Fitting a nanobody to the helices of a hemerythrin

The chemical problem at this site is a helical surface where acidic and basic side chains lie close to patches of alanine, leucine and methionine. A binder has to cover the nonpolar parts while accommodating charges that give up water as the proteins meet. The target is hemerythrin from Oxalicibacterium faecigallinarum, and the binder is a nanobody.

Target sequence: MSENIYEALRASHELQRTLCRKMLRASPKGDNRKALAKELAEELAAHAAAEERFLYAPILMNDMGLDPSRHALSEHHKIDEAVEKLSSLDPSGEAWLNHAKELSKLVHHHLKEEEKKFFQISGKILSDTQKTRLATQYRKDYQRMHHVLASK

Starting nanobody: EVQLVESGGGLVQPGGSLRLSCAASGVTLSNAFVGWFRQAPGKGREFVATHYARYLSDRTNYADSVKGRFTISRDNAGNSVYLQMNSLRAEDTAVYYCLFIVFSSSDSDKASYYWGQGTQVTVSS

The two are predicted to dock like this:
């Protein structure tokens, strides 16, 4: 059976959870905090870009999907602001750790709510054929975004 | 009072061009998710183009039917969003609406969305 969009998205969700955990456990000395925060930021950006294109945009066209999509986009925006703020802080400092914990909370909240609520709503809107086609499109765009972000 | 006013629609021949504008008042477009949607008579609303500024990359999406022909842009200083439409076809005939989703910096549950009143685009020989 072909992969559906929710299986593809959950793969990134698990990686995001893992990266958050590693980032919070990293030593303040050396480059591990900076490297893990960068890896998390790139994963969040690639995932969100492909997800907005191949899940949120199709869902926005349905009356049932407008409010959930608005909420999900608001959470992506809040996560983006938190990632940008974290990048401006000294990785060895207490302020960095406090903000990294806040970012992790935002990510976990978003992923849990999306998996529990948004996926169910989108499941009522999308056909089985759409779910498998969107998975292929999402993975292609997700990979493309990672290549773009790695070359900056 | 928040208002979105579309303009720039009209009658144009196939292959022609139009530029739609959406001017906002009562709300600031900075960091807003913006989009253009269209609705032909007797059809449902169709996504056309969206733009959302992101920390690491700007996010611009187009419907497959308009890729390469339409370009969304915004002018935050002028509080306006544009849709440049080139190589117009009869099937592009519709009322075009702009959509803004404005985020709260403190609470994602308080994001608001606004629709414009629409501007008619007619592509006909």
């Amino acid at each position: 059976m072909s992969e559906n969009i929710y299986e593809a998205l959950r793969a990134s969700h698990e990686l995001q959870r893992t990266l958050c955990r590693k980032m919070l456990r990293a030593s303040p000395k050396g480059d591990n905090r900076k490297a893990l925060a960068k890896e998390l930021a790139e994963e969040l950006a690639a995932h969100a870009a492909a997800e907005e294109r191949f899940l949120y945009a199709p869902i926005l066209m349905n009356d049932m999907g407008l409010d959930p999509s608005r909420h999900a986009l608001s959470e992506h925006h809040k996560i983006d602001e938190a990632v940008e703020k974290l990048s401006s802080l000294d990785p060895s400092g207490e302020a960095w750790l406090n903000h990294a914990k806040e970012l992790s909370k935002l990510v976990h909240h978003h992923l849990k709510e999306e998996e529990k609520k948004f996926f169910q709503i989108s499941g009522k809107i999308l056909s089985d054929t759409q779910k498998t086609r969107l998975a292929t499109q999402y993975r292609k765009d997700y990979q493309r975004m990672h290549h773009v972000l790695a070359s900056k | 009072e928040v208002q979105l006013v579309e303009s720039g629609g009209g009658l144009v021949q196939p292959g022609g061009s139009l530029r739609l504008s959406c001017a906002a008042s009562g709300v600031t477009l900075s960091n807003a998710f913006v989009g253009w949607f269209r609705q032909a008579p007797g059809k449902g609303r169709e996504f056309v183009a969206t733009h959302y500024a992101r920390y690491l990359s700007d996010r611009t999406n187009y419907a497959d039917s308009v890729k390469g022909r339409f370009t969304i842009s915004r002018d935050n200083a002028g509080n306006s969003v544009y849709l440049q439409m080139n190589s117009l076809r009869a099937e592009d005939t519709a009322v075009y609406y702009c959509l803004f989703i404005v985020f709260s910096s403190s609470d994602s549950d308080k994001a608001s969305y606004y629709w414009g009143q629409g501007t008619q685009v007619t592509v006909s020989s």

Numbering runs sequentially along each chain and follows no antibody scheme. All structures and effects on binding described here are computed, and none has been tested experimentally. Each trial makes substitutions in the parent, the best design so far, and is compared with it.

The first trial combines S108→I and Y113→Q in CDR3, and the calculation disfavors it. The isoleucine still meets target S74 but exchanges E75 for K78. The glutamine stays against target L66 and R70 without the tyrosine's hydrogen bond to D67. The pose also shifts, rearranging the CDR2 contacts, so the cost cannot be traced to either substitution.

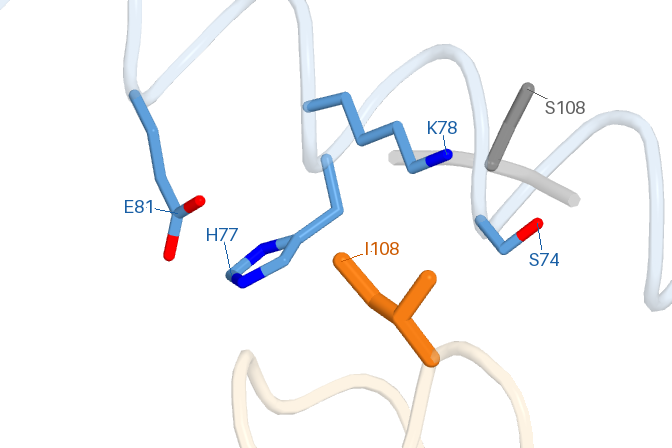
S108→I near target S74, H77, K78 and E81, with the old binder laid onto the new pose, the old side chain gray, the new one orange and target residues blue. Throughout, dashed lines are the polar contacts of just the one model drawn; the description keeps to bonds found in a majority of the models.

Next come Y52→R in CDR2 and Y113→D in CDR3, a pair favored by the calculation. Binder Y52 lay against target H77, whereas the arginine contacts H76 and forms salt bridges with E52 and D80. The aspartate keeps the contacts with target L66 and R70 and adds a salt bridge to R70, although it sits close to the like charge of D67. Charge pairing at either end could explain the gain. Both substitutions enter the parent.

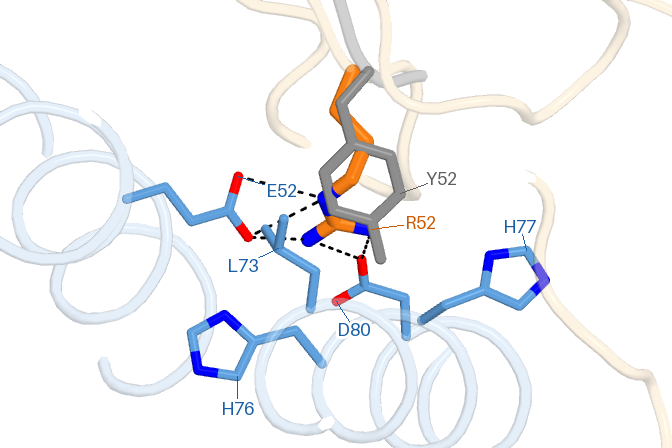
Y52→R with target E52, L73, H76, H77 and D80.

N31→D in CDR1 leaves the calculation essentially indifferent. The asparagine only grazes target H77, and the aspartate sits more firmly against it but brings a negative charge near E81. These effects may cancel, and the parent keeps its asparagine.

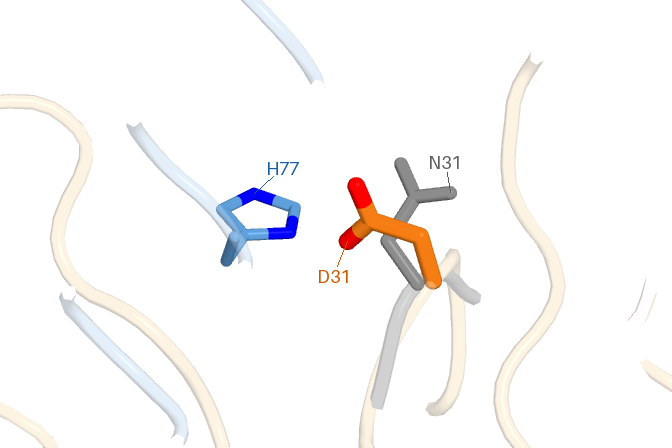
N31→D beside target H77.

With I101→Y in CDR3, the design is strongly disfavored. Both side chains contact target R70, but the tyrosine gains no new partner, and binder A111 loses its packing against that arginine. The bulky, hydroxyl-bearing ring may disturb how the loop sits, though the contacts hardly account for so large a penalty.

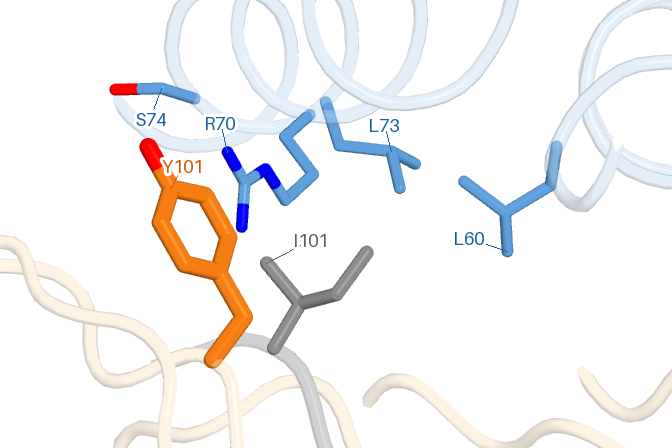
I101→Y among target L60, R70, L73 and S74.

The calculation also strongly disfavors L56→F in CDR2 together with D107→V in CDR3. The leucine fits against target A41, A45 and L149, while the phenylalanine only brushes L149, and neighboring binder Y55 loses target V83. Position 107 has no persistent target contact with either side chain. A poor fit of the ring is the visible explanation, but an effect of the valine on its own loop cannot be excluded.

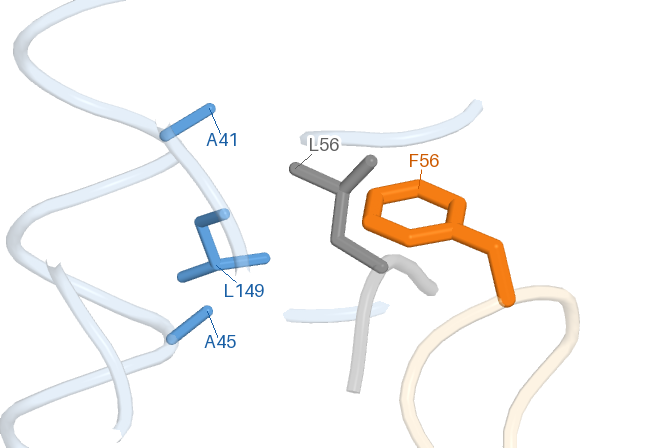
L56→F with target A41, A45 and L149.

Y55→G in CDR2 and F103→K in CDR3 are heavily disfavored as a pair. In the parent, Y55 covers target V83 and E84 and hydrogen-bonds to S87, while F103 lies across L73, S74 and H77. The variant cannot be placed reliably on the target, so there are no new contacts to interpret. Removing both aromatic surfaces plausibly takes away too much packing.

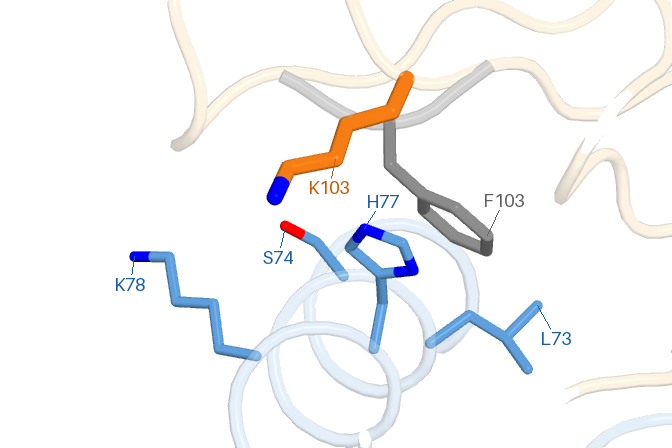
F103→K with target L73, S74, H77 and K78.

Combining F33→K in CDR1 with S112→G in CDR3 produces another strongly disfavored design. F33 normally rests on target L60 and L73, and S112 makes only a glancing contact with R70. Again the modeled pose is too uncertain to read. Putting a charge against leucines is the likelier problem, although glycine could also loosen CDR3.

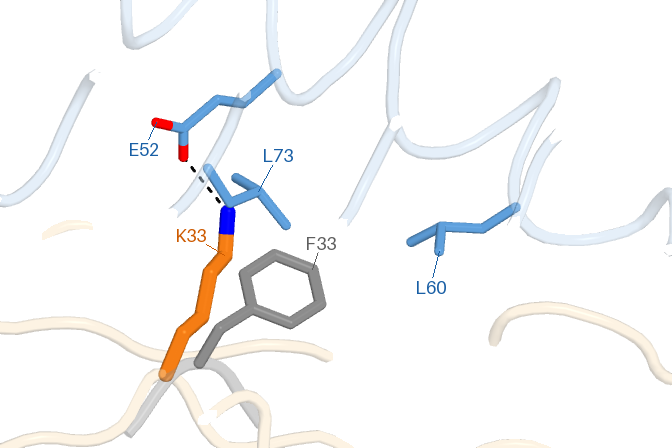
F33→K with target E52, L60 and L73.

R54→K in CDR2 with I101→F in CDR3 is neither favored nor disfavored. The lysine loses the arginine's salt bridge to target E52 and keeps only a light contact with D80. The phenylalanine extends beyond target R70 to L60, L66 and L73. Elsewhere, binder R45 pairs with target D63, and binder Y55 loses V83. Gains and losses may offset each other, but a ring at 101 is evidently tolerable in this combination, which argues against bulk alone as the tyrosine's problem. The parent is unchanged.

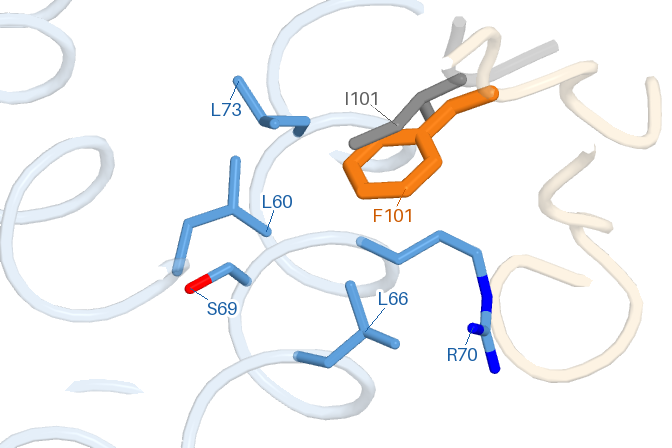
I101→F among target L60, L66, S69, R70 and L73.

For L99→Q and D113→N, both in CDR3, the calculation is strongly unfavorable. The leucine lightly touches target L60, and the glutamine brings a polar amide to the edge of L60 and L66. The asparagine loses the salt bridge to target R70 and most of the packing against it and L66. Either change could be costly, and a new salt bridge from binder R45 to target D63 does not compensate.

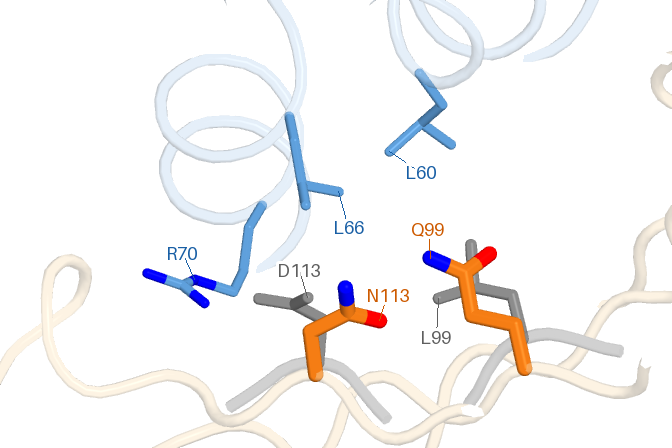
D113→N and L99→Q with target L60, L66 and R70.

R54→G on its own is favored by the calculation. The arginine's salt bridge to target E52 disappears, and the glycine scarcely reaches D80, which the arginine had rested against. However, binder Y55 now settles against D80, and binder S57 contacts target A45 and hydrogen-bonds to its backbone. Removing the long side chain seems to let CDR2 seat better, and it may relieve crowding among the loop's arginines. The glycine is carried forward.

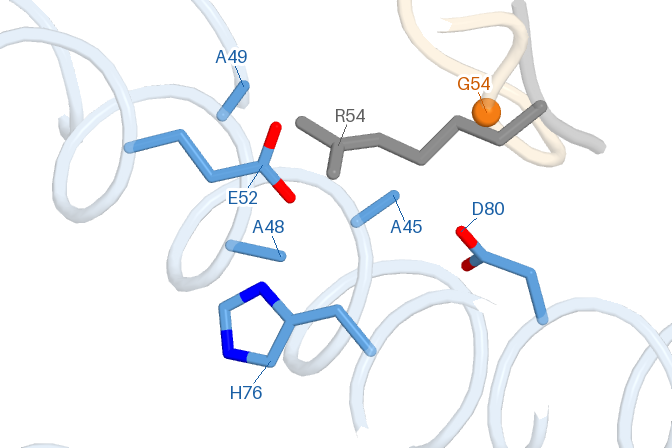
R54→G with target A45, A48, A49, E52, H76 and D80.

The following trial makes R52→N and Y55→N in CDR2 and is disfavored. At 52, a hydrogen bond to target E52 replaces the salt bridges to E52 and D80. At 55, the asparagine contacts and hydrogen-bonds to target E84 but gives up D80, V83 and S87. Binder S57 also loses its bond to the A45 backbone. The small amides find partners, yet apparently cannot replace the charge and surface removed.

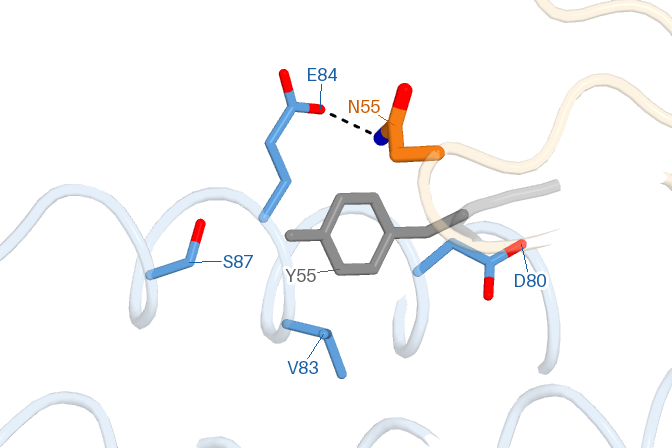
Y55→N with target D80, V83, E84 and S87.

Y55→G, now paired with L56→I, is disfavored by the calculation. The glycine leaves only faint contacts with target D80 and E84. The isoleucine reaches target A41, A45 and L149, where this parent's leucine meets just A41, and its backbone hydrogen-bonds to K152. Meanwhile binder S57 loses target A45, and the framework contacts around target R53 rearrange. Any benefit at 56 seems to be outweighed by losing the tyrosine.

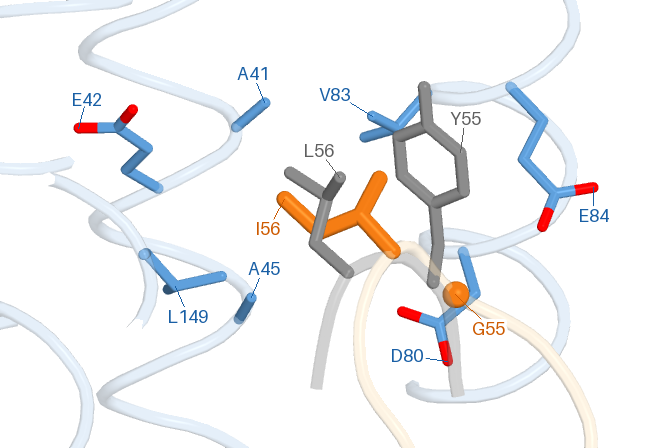
L56→I and Y55→G with target A41, E42, A45, D80, V83, E84 and L149.

The calculation likewise disfavors F33→S with Y55→F. The serine loses target L60 and only skims L73. The phenylalanine preserves the packing against target D80, V83 and E84 but has no hydroxyl to offer S87. Framework contacts with target M61 reshuffle, and binder S57 loses its hydrogen bond to A45. The ring at 33 and the hydroxyl at 55 may both matter, but this trial cannot separate them.

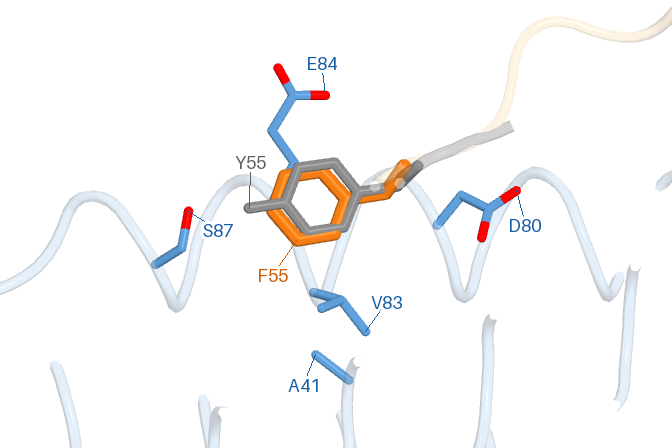
Y55→F with target A41, D80, V83, E84 and S87.

R59→V in CDR2 with F103→Y in CDR3 comes out favored. The valine gives up the arginine's salt bridges to target E52 and D80, keeps A49 and adds R53. The tyrosine covers the same target residues as the phenylalanine, L73, S74 and H77. Binder Y55 trades its packing against D80 for a backbone hydrogen bond and closes on S87, L56 regains A45, and binder R52 loses H76 and its salt bridge to D80. A compact nonpolar residue may suit the surface by A49 better, though the tyrosine could contribute too. Both join the parent.

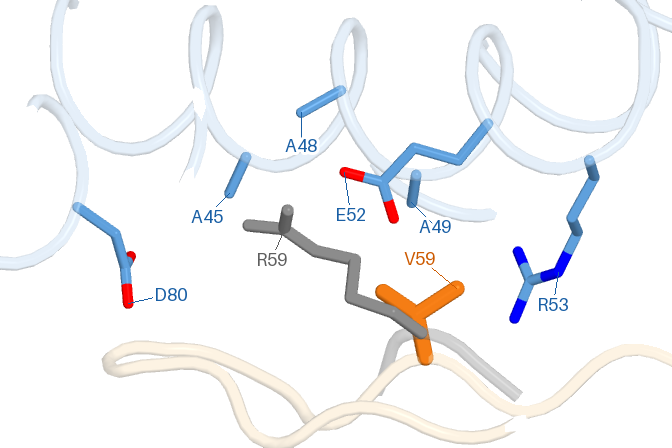
R59→V with target A45, A48, A49, E52, R53 and D80.

S112→L in CDR3 makes no appreciable difference to the calculation. Serine and leucine alike only graze target R70, so the extra nonpolar surface seems to go unused. The serine stays.

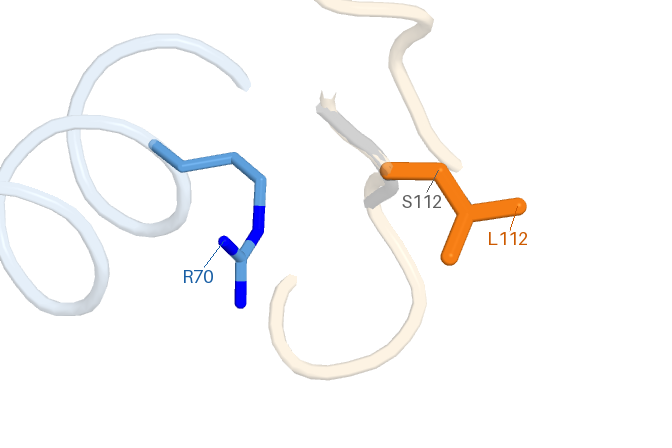
S112→L beside target R70.

G54→K in CDR2 is strongly disfavored. The lysine lies against target D80, which the glycine hardly meets, and binder R52 recovers its salt bridge there. However, binder Y55 loses its backbone hydrogen bond to D80 and its packing against S87, and L56 loses target E42. As with arginine, a long basic side chain here appears to hinder the seating of the loop, despite the acids nearby.

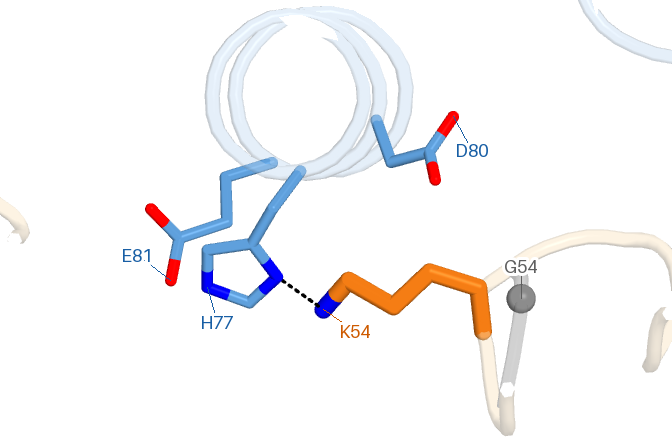
G54→K with target H77, D80 and E81.

The best design overall carries Y52→R, R54→G, R59→V, F103→Y and Y113→D. The calculation strongly favors it over the starting nanobody, and its interface is modeled with confidence.

Final nanobody: EVQLVESGGGLVQPGGSLRLSCAASGVTLSNAFVGWFRQAPGKGREFVATHRAGYLSDVTNYADSVKGRFTISRDNAGNSVYLQMNSLRAEDTAVYYCLFIVYSSSDSDKASDYWGQGTQVTVSS

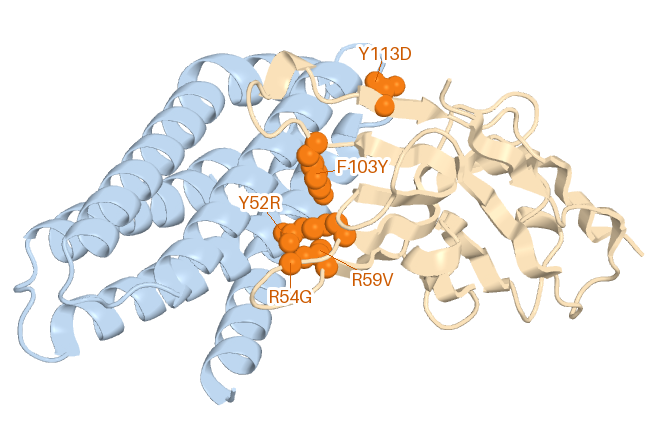
The whole final complex, with the target pale blue, the binder pale orange and the side chains that differ from the start as orange spheres.

Against this target, the predictions favor broad packing supported by selective charge pairing. The binder's aromatic side chains cover much of the site: F33 on target L60 and L73, a ring at 103 on L73, S74 and H77, and Y55 on V83 and E84 with a hydrogen bond to S87. Binder L56 suits the patch at target A41, A45 and L149, V59 lies by A49 and R53, and I101 rests against R70. Framework residues F37 and F47 cover target L60, M61 and A57, while the CDR3 stretch from 104 to 111 hydrogen-bonds to R70, H71 and S74.

The favored charges are arginine at binder 52, facing target E52, and aspartate at binder 113, facing R70, although these were only changed alongside other substitutions. The clearest single-position preferences are glycine over arginine or lysine at 54 and isoleucine over tyrosine at 101. With less certainty, the predictions argue against a ring at 56, polar replacements at 33, lysine at 103 and small residues at 55. Above all, they discourage crowding CDR2 with basic side chains simply because the target offers acids, since designs with fewer salt bridges there and a better seated loop are predicted to bind more strongly.